# Side-chain changes in a terminase minibinder

The target, a terminase or possibly one domain of it: MSNKAGRPTKITEAVISQMRTYMMAGVSLKDACELVGIGTTTWREFEQREPNFRRKRKMWQGMLKARAKVNIAEHVFGNKEKGIEPDLSWSQYVLDRAMDQETKNAQNTLTRANARKINAEIERIKAETKRLNSNDEGITKIVFSDDLKPDKEDDSKQKGSEDDGTDTKPK

The starting minibinder, 79 residues long: MTLRELLERLQMLAIAMKHSILLILDLLDILAQFPDDDEDYQEIREEVEELIKRAIEDYEAEKREFERLHKEYKRRRRQ

Predicted complex (target, then binder):
């Protein structure tokens, strides 16, 4: 079938997973849609009907930025847990950061209190997710097992592509 | 709304909840890469923690709506 089918394609979980993979790898929304084989308008209309997925798309794009910043920080500051040494050519930048750290400590204390609350919630969800992720796929299986769940089309069986995440969307 | 439409909405919410969990797990993997209590990483840590907070809020909202519609679905099936 053509790359842009005349009849709108139903947005399945497989389509959503492919879009996630491409966009977290840095592929633009337009190019991700082309690689998946849907129209950009089809995806935008989906996001309008499902605002939850518009927020997820923005977070997928935000994750690429966060990973890039972590990679940069690891080469600037080093990461002992990964055995990464600081790059000596960054020594002046590191010294400037160290001199600035004491000024920022009070503000970081407030942010850390919020982070501890979030981390407690995260540990709960992480434990739930381990049970849901591998064994019964969580709430979905439980609910639909009770009520003769409808069959999903097998279109969800699409291979993910491994792309380098380089083209982040502007914010 | 028909029972079939209600079931389709429940299925989409379940997919949304799954992807919220996947997002939280991916963000936790990123957060685990930060050295503990390292001020050099503080700005980036705050950005990741904000994304985690939003993903948790999304999951909880999706779960509440799913539970609401699931009760409606069961009620209408019993009639």
């Amino acid at each position: 079938m053509s790359n842009k089918a005349g009849r709108p394609t139903k947005i399945t979980e497989a389509v959503i997973s492919q879009m996630r993979t491409y966009m977290m790898a840095g592929v633009s929304l337009k190019d991700a849609c082309e690689l998946v084989g849907i129209g950009t308008t089809t995806w935008r209309e989906f996001e309008q009907r499902e605002p939850n997925f518009r927020r997820k798309r923005k977070m997928w794009q935000g994750m690429l930025k966060a990973r890039a910043k972590v990679n940069i920080a690891e080469h600037v500051f080093g990461n002992k847990e990964k055995g990464i040494e600081p790059d000596l050519s960054w020594s002046q930048y590191v010294l400037d950061r160290a001199m600035d750290q004491e000024t920022k400590n009070a503000q970081n204390t407030l942010t850390r209190a919020n982070a501890r609350k979030i981390n407690a919630e995260i540990e709960r969800i992480k434990a739930e997710t381990k049970r849901l992720n591998s064994n019964d796929e969580g709430i979905t299986k439980i609910v639909f097992s009770d009520d003769l769940k409808p069959d999903k089309e097998d279109d969800s069986k699409q291979k993910g592509s491994e792309d380098d995440g380089t083209d982040t969307k502007p914010k | 709304m028909t029972l079939r439409e209600l079931l389709e909405r429940l299925q989409m919410l379940a997919i949304a909840m799954k992807h919220s969990i996947l997002l939280i797990l991916d963000l936790l993997d990123i957060l685990a890469q930060f050295p503990d209590d390292d001020e050099d990483y503080q700005e980036i840590r705050e950005e990741v923690e904000e994304l985690i907070k939003r993903a948790i809020e999304d999951y909880e909202a999706e779960k509440r709506e799913f539970e609401r519609l699931h009760k409606e679905y069961k009620r209408r099936r019993r009639q």

The binder consisted of two helices joined by a loop. Helix 1 lay against nonpolar target residues, including F46, F53, W60 and M63, while the loop sat near target V70 and N79. Helix 2 presented acidic side chains to target R55, K56 and K69.

All structures here were modelled, so every effect on binding is a prediction rather than a measurement. Each trial modified the current lead, meaning the best design up to that point. Residues belong to the binder unless labelled as the target's.

## Trial 1: L7K + L25Q

Neither of these helix 1 leucines had a steady target contact. Benchmarked against the starting design, L7K + L25Q ranked far higher for predicted binding and became the current lead.

Q25 hydrogen-bonded to target N133 and I15 gained contact with target F53, while K7 had no steady partner in this model. Polar side chains may suit these positions better, though the trial did not separate their contributions.

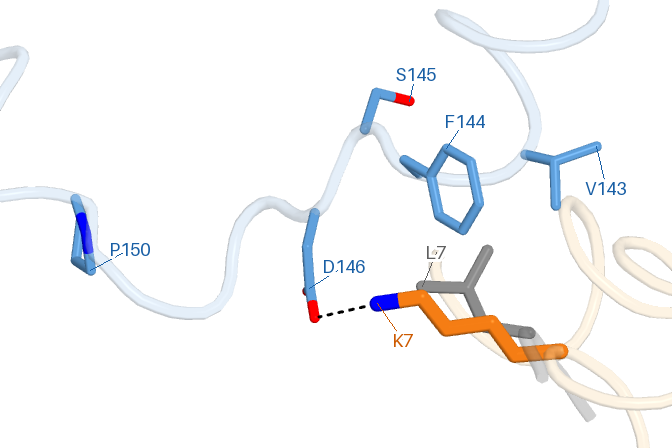
L7K near target V143, F144 and D146, with the old side chain gray, the new one orange and target residues blue. These views use one predicted model apiece and draw its polar contacts as dashes; the discussion ignores those that don't recur across predictions.

## Trial 2: F34M

In the loop, F34 rested against target V70. Swapped into the current lead, F34M boosted predicted binding and was carried forward.

M34 kept the same partner, and neighboring P35 gained contact with target E81. A flexible methionine may fit this nonpolar spot more comfortably than a rigid ring.

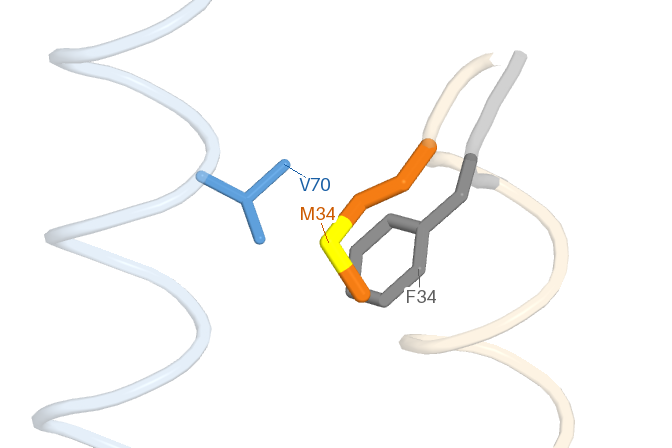
F34M beside target V70.

## Trial 3: M12K + D58A

M12 on helix 1 nestled against target F46, E50 and F53, while D58 on helix 2 formed a salt bridge with target R55. The paired change seemed to hurt predicted binding badly and was dropped.

The binder adopted another pose, with K12 at target F77 and A58 at target A73 and E74. Either putting a charge into an aromatic patch or removing the salt bridge could have disfavored the original arrangement.

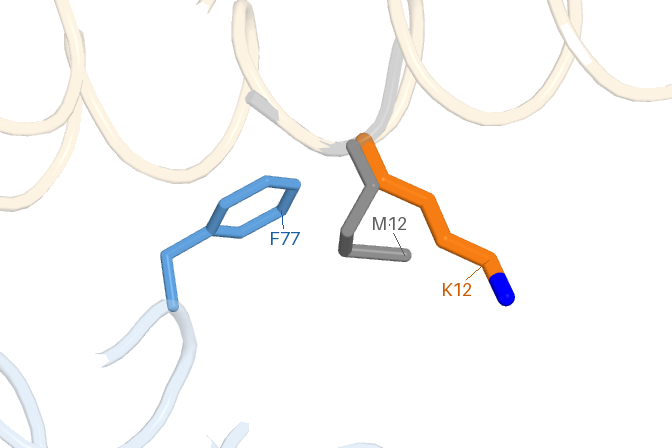
M12K near target F77, with the old binder overlaid on the new pose.

## Trial 4: D40V + E62A

On helix 2, D40 touched target F77, while E62 touched target N52 and paired with target K56. With D40V + E62A, the complex was predicted to weaken greatly, so the current lead stood.

The binder again sat differently, placing V40 at target R20 and A62 at target F77. Losing the E62 salt bridge is a plausible cause, but neither change was tested alone.

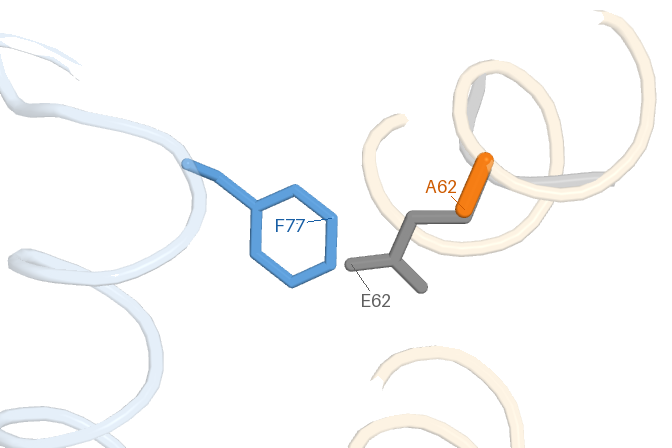
E62A near target F77, with the old binder overlaid on the new pose.

## Trial 5: P35Y

The loop's P35 lay against target N79 and E81. Compared with the current lead, P35Y ranked far lower for predicted binding and was set aside.

Y35 kept those partners and added target K80, but D36 lost its backbone hydrogen bond to target E81, and Q11 lost its packing against target V143. Proline's constraint on loop shape probably mattered more than tyrosine's extra surface.

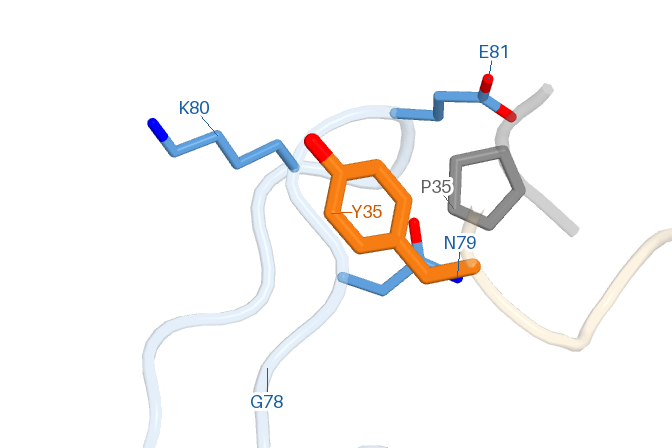
P35Y beside target G78, N79, K80 and E81.

## Trial 6: D26E

D26 on helix 1 formed a salt bridge with target R20 and touched target M63. Introducing D26E left predicted binding about the same, and D26 stayed.

The longer glutamate preserved these interactions, reached target M24 and added a salt bridge to target R67. Either acid appeared to suit this arginine-flanked site, with no clear reward for extra reach.

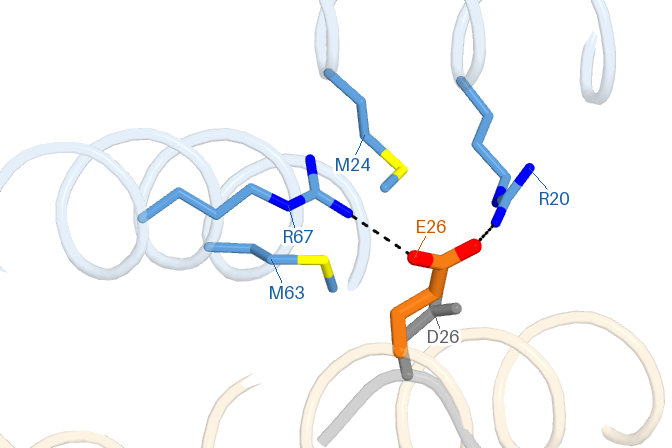
D26E among target R20, M24, M63 and R67.

## Trial 7: Q11R

Q11 on helix 1 leaned on target V143 and hydrogen-bonded to its backbone. Q11R looked binding-neutral in the prediction and was not kept.

R11 only grazed target V143 and F144, and the binder shifted, with H70 meeting target I142. That new contact may have offset the loss.

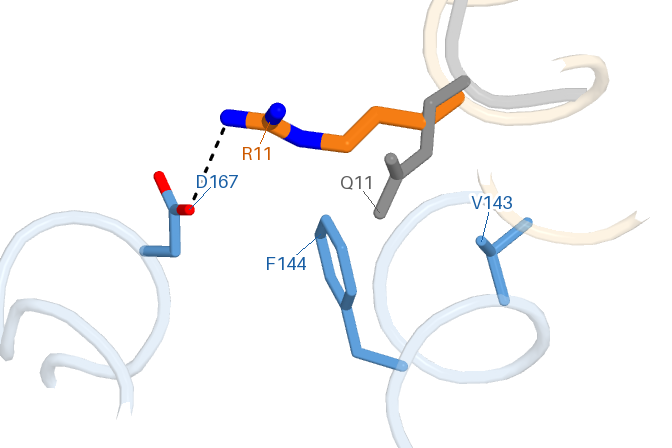
Q11R near target V143, F144 and D167.

## Trial 8: H19E

H19 on helix 1 hydrogen-bonded to target E13 and touched target I16 and K56. With H19E, the computed complex stayed about as strong as before, so H19 remained.

E19 still touched target I16 and K56 but traded the hydrogen bond for a salt bridge to target R20. Nearby, L22 lost contact with that arginine. The gains and losses plausibly cancelled.

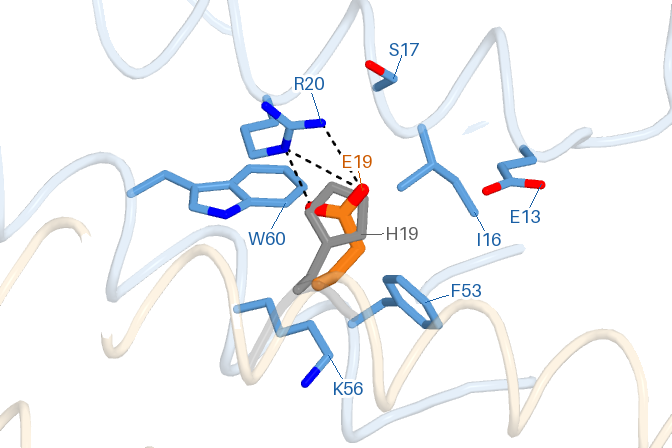
H19E among target E13, I16, R20 and K56.

## Trial 9: F66V

F66 on helix 2 sat against target V143. Set against the current lead, F66V ranked about equally for predicted binding and was not adopted.

The smaller valine merely brushed target I142, suggesting that the ring's contact contributed little.

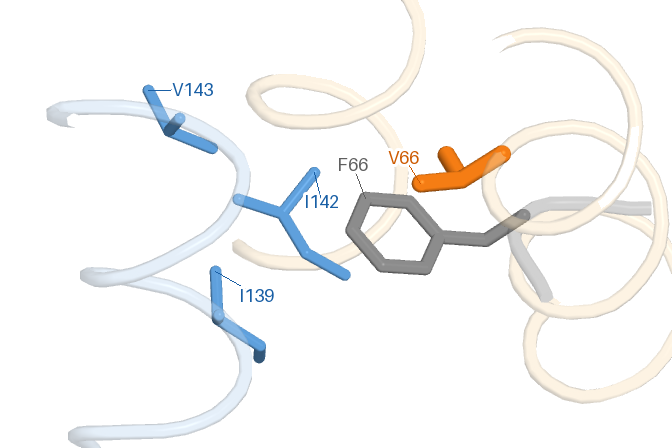
F66V near target I139, I142 and V143.

## Trial 10: I44V

I44 on helix 2 contacted target K69 and V70. Placed in the current lead, I44V did not appreciably alter predicted binding and was left out.

Valine reached the same partners despite being a carbon smaller, which may explain the tolerance.

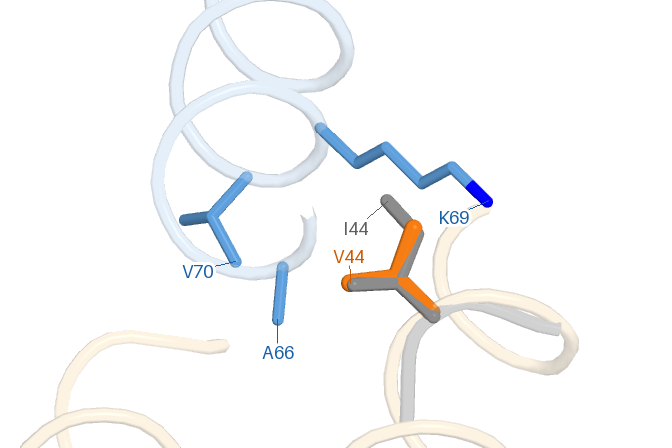
I44V near target A66, K69 and V70, with the old binder overlaid on the new pose.

## Trial 11: D40I + E46T

On helix 2, D40 touched target F77, while E46 only skimmed target Q107, N108 and L110. Together, the changes seemed neutral for predicted binding, and neither was kept.

I40 stayed against target F77 and made a backbone hydrogen bond to target R97, while T46 grazed target T111. Hydrogen bonds around the loop were lost, perhaps balancing the gain. Position 40 apparently did not need an acid, which points tentatively to E62A as the problem in trial 4.

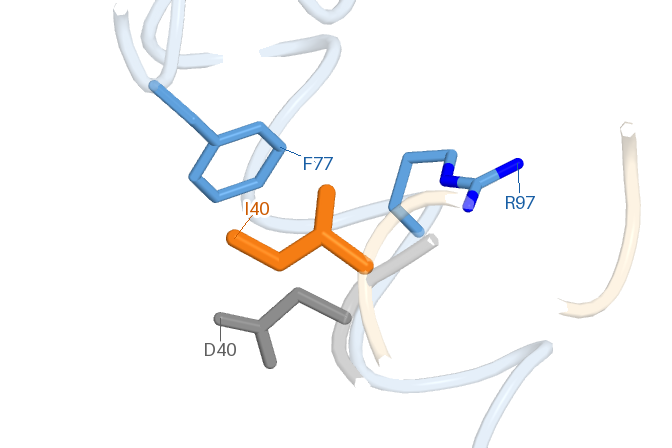
D40I beside target F77 and R97.

## Trial 12: I44L

This change replaced I44, still against target K69 and V70, with its isomer leucine. The predicted strength of the complex held roughly steady, and I44 remained.

L44 kept the same partners. Taken with I44V, this suggests that the site accepts several aliphatic shapes.

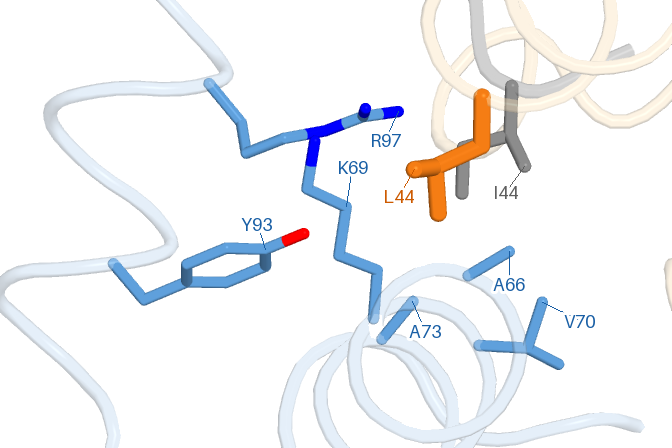
I44L near target A66, K69, V70 and A73.

## Trial 13: R45D

R45 on helix 2 had no persistent target partner. Benchmarked against the current lead, R45D ranked far lower for predicted binding and was discarded.

D45 formed a salt bridge with target R112, but the binder moved and L23 lost contact with target M63. The local contacts do not readily explain so large a drop, although reversing a charge on an acid-rich stretch might have disturbed the helix or its placement.

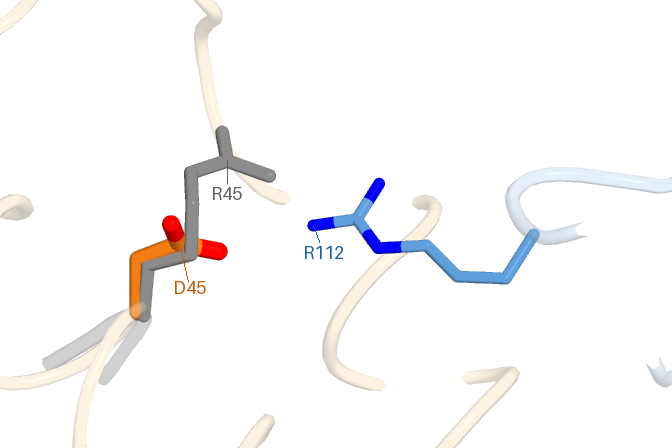
R45D near target R112, with the old binder overlaid on the new pose.

## Trial 14: D58N

D58, the salt-bridge partner of target R55, became a neutral amide of similar size. Swapped into the current lead, D58N severely impaired predicted binding and was rejected.

The binder settled into another arrangement, with N58 touching target E74 and hydrogen-bonding to target N79. Both variants lacking D58 changed pose and fared much worse, suggesting that its negative charge helps position the binder.

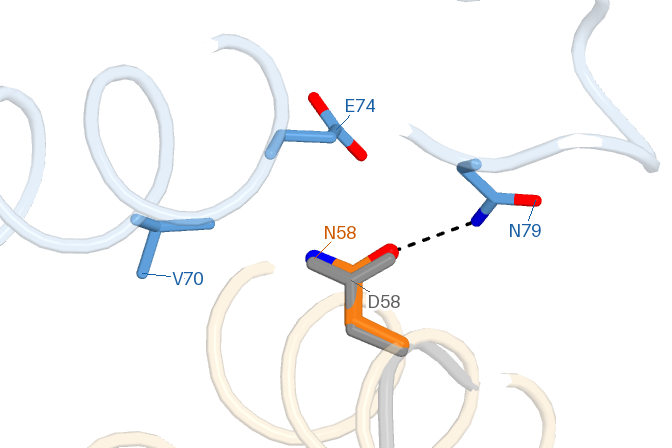
D58N near target V70, E74 and N79, with the old binder overlaid on the new pose.

## Trial 15: Q11E + A16M

On helix 1, Q11 engaged target V143 and A16 touched target F53. The combination appeared binding-neutral in the model and was not carried forward.

E11 met target I142, and M16 spread across target E50, N52 and F53. However, M12 lost target E50 and I15 lost target F53, so the larger side chain may simply have taken over its neighbors' contacts.

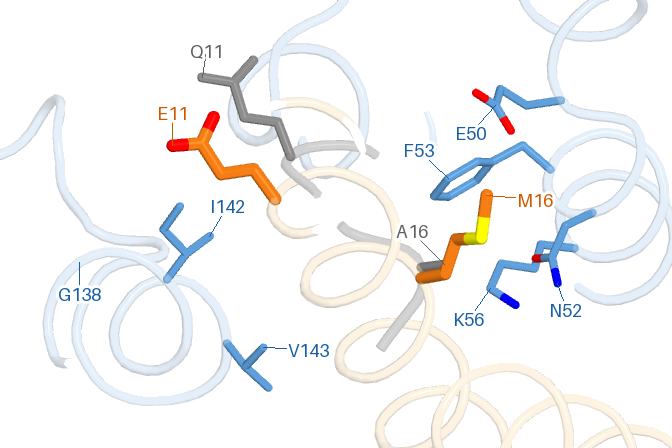
A16M and Q11E with target E50, N52, F53, I142 and V143.

## Trial 16: L27G

L27 on helix 1 rested on target M63. Owing to L27G, the complex was predicted to strengthen, and this variant became the current lead.

G27 hardly reached target M63, but L51 gained contact with target M59 and G62, and K18 settled against target E13. Glycine usually costs helix stability, yet here removing bulk may have let the surrounding surfaces fit more closely.

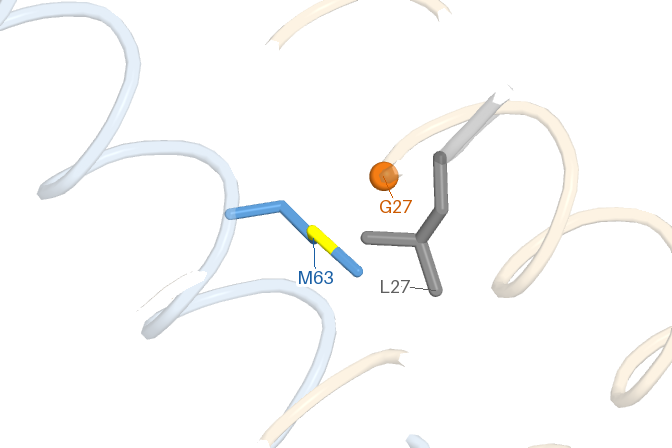
L27G beside target M63.

## Trial 17: K7L + D29E

On helix 1 of the current lead, K7 now formed a salt bridge with target D146, while D29 had no steady partner. K7L + D29E ranked about level with that design for predicted binding and was not adopted.

L7 touched target I139, and E29 paired with target R67, possibly compensating for the lost bridge. Lysine therefore seemed dispensable at position 7, at least alongside E29.

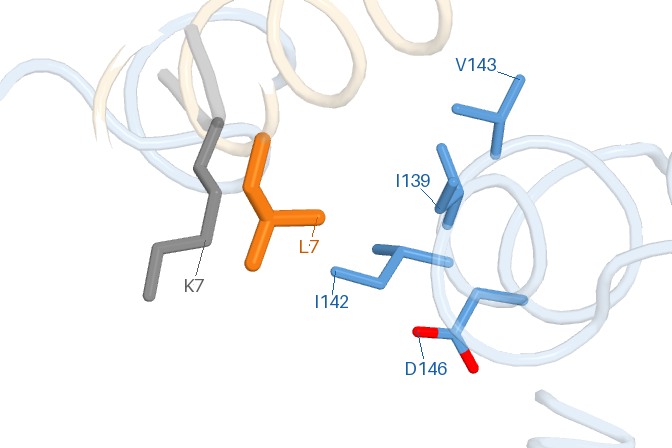
K7L near target I139, I142, V143 and D146.

## The resulting design

The best design carried L7K + L25Q + L27G + F34M and ranked far above the start for predicted binding.

Its sequence: MTLRELKERLQMLAIAMKHSILLIQDGLDILAQMPDDDEDYQEIREEVEELIKRAIEDYEAEKREFERLHKEYKRRRRQ

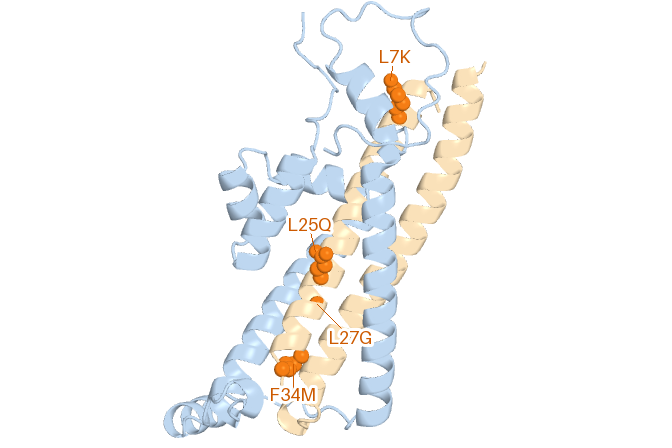
The whole final complex, with the target pale blue, the binder pale orange and side chains that differ from the start as orange spheres.

## What this target wants from a binder

The predictions favored acids on helix 2 facing the target's basic residues, most clearly D58 opposite target R55 and, less certainly, E62 opposite target K56. On helix 1, they favored minimal bulk at position 27 beside target M63. Paired changes also supported nonpolar M12 against target F46 and F53, and the polar combination of K7 and Q25. In the loop, methionine was preferred to phenylalanine at 34, and proline to tyrosine at 35.

Positions 11, 19, 26, 44 and 66 tolerated the substitutions tried, with no clear predicted gain. The models argued against neutralizing D58, putting tyrosine at 35 or reversing the charge of R45 and, more tentatively, against charging position 12 or removing the acid at 62. A new local contact was no guarantee of better predicted binding, especially when the binder moved to make it.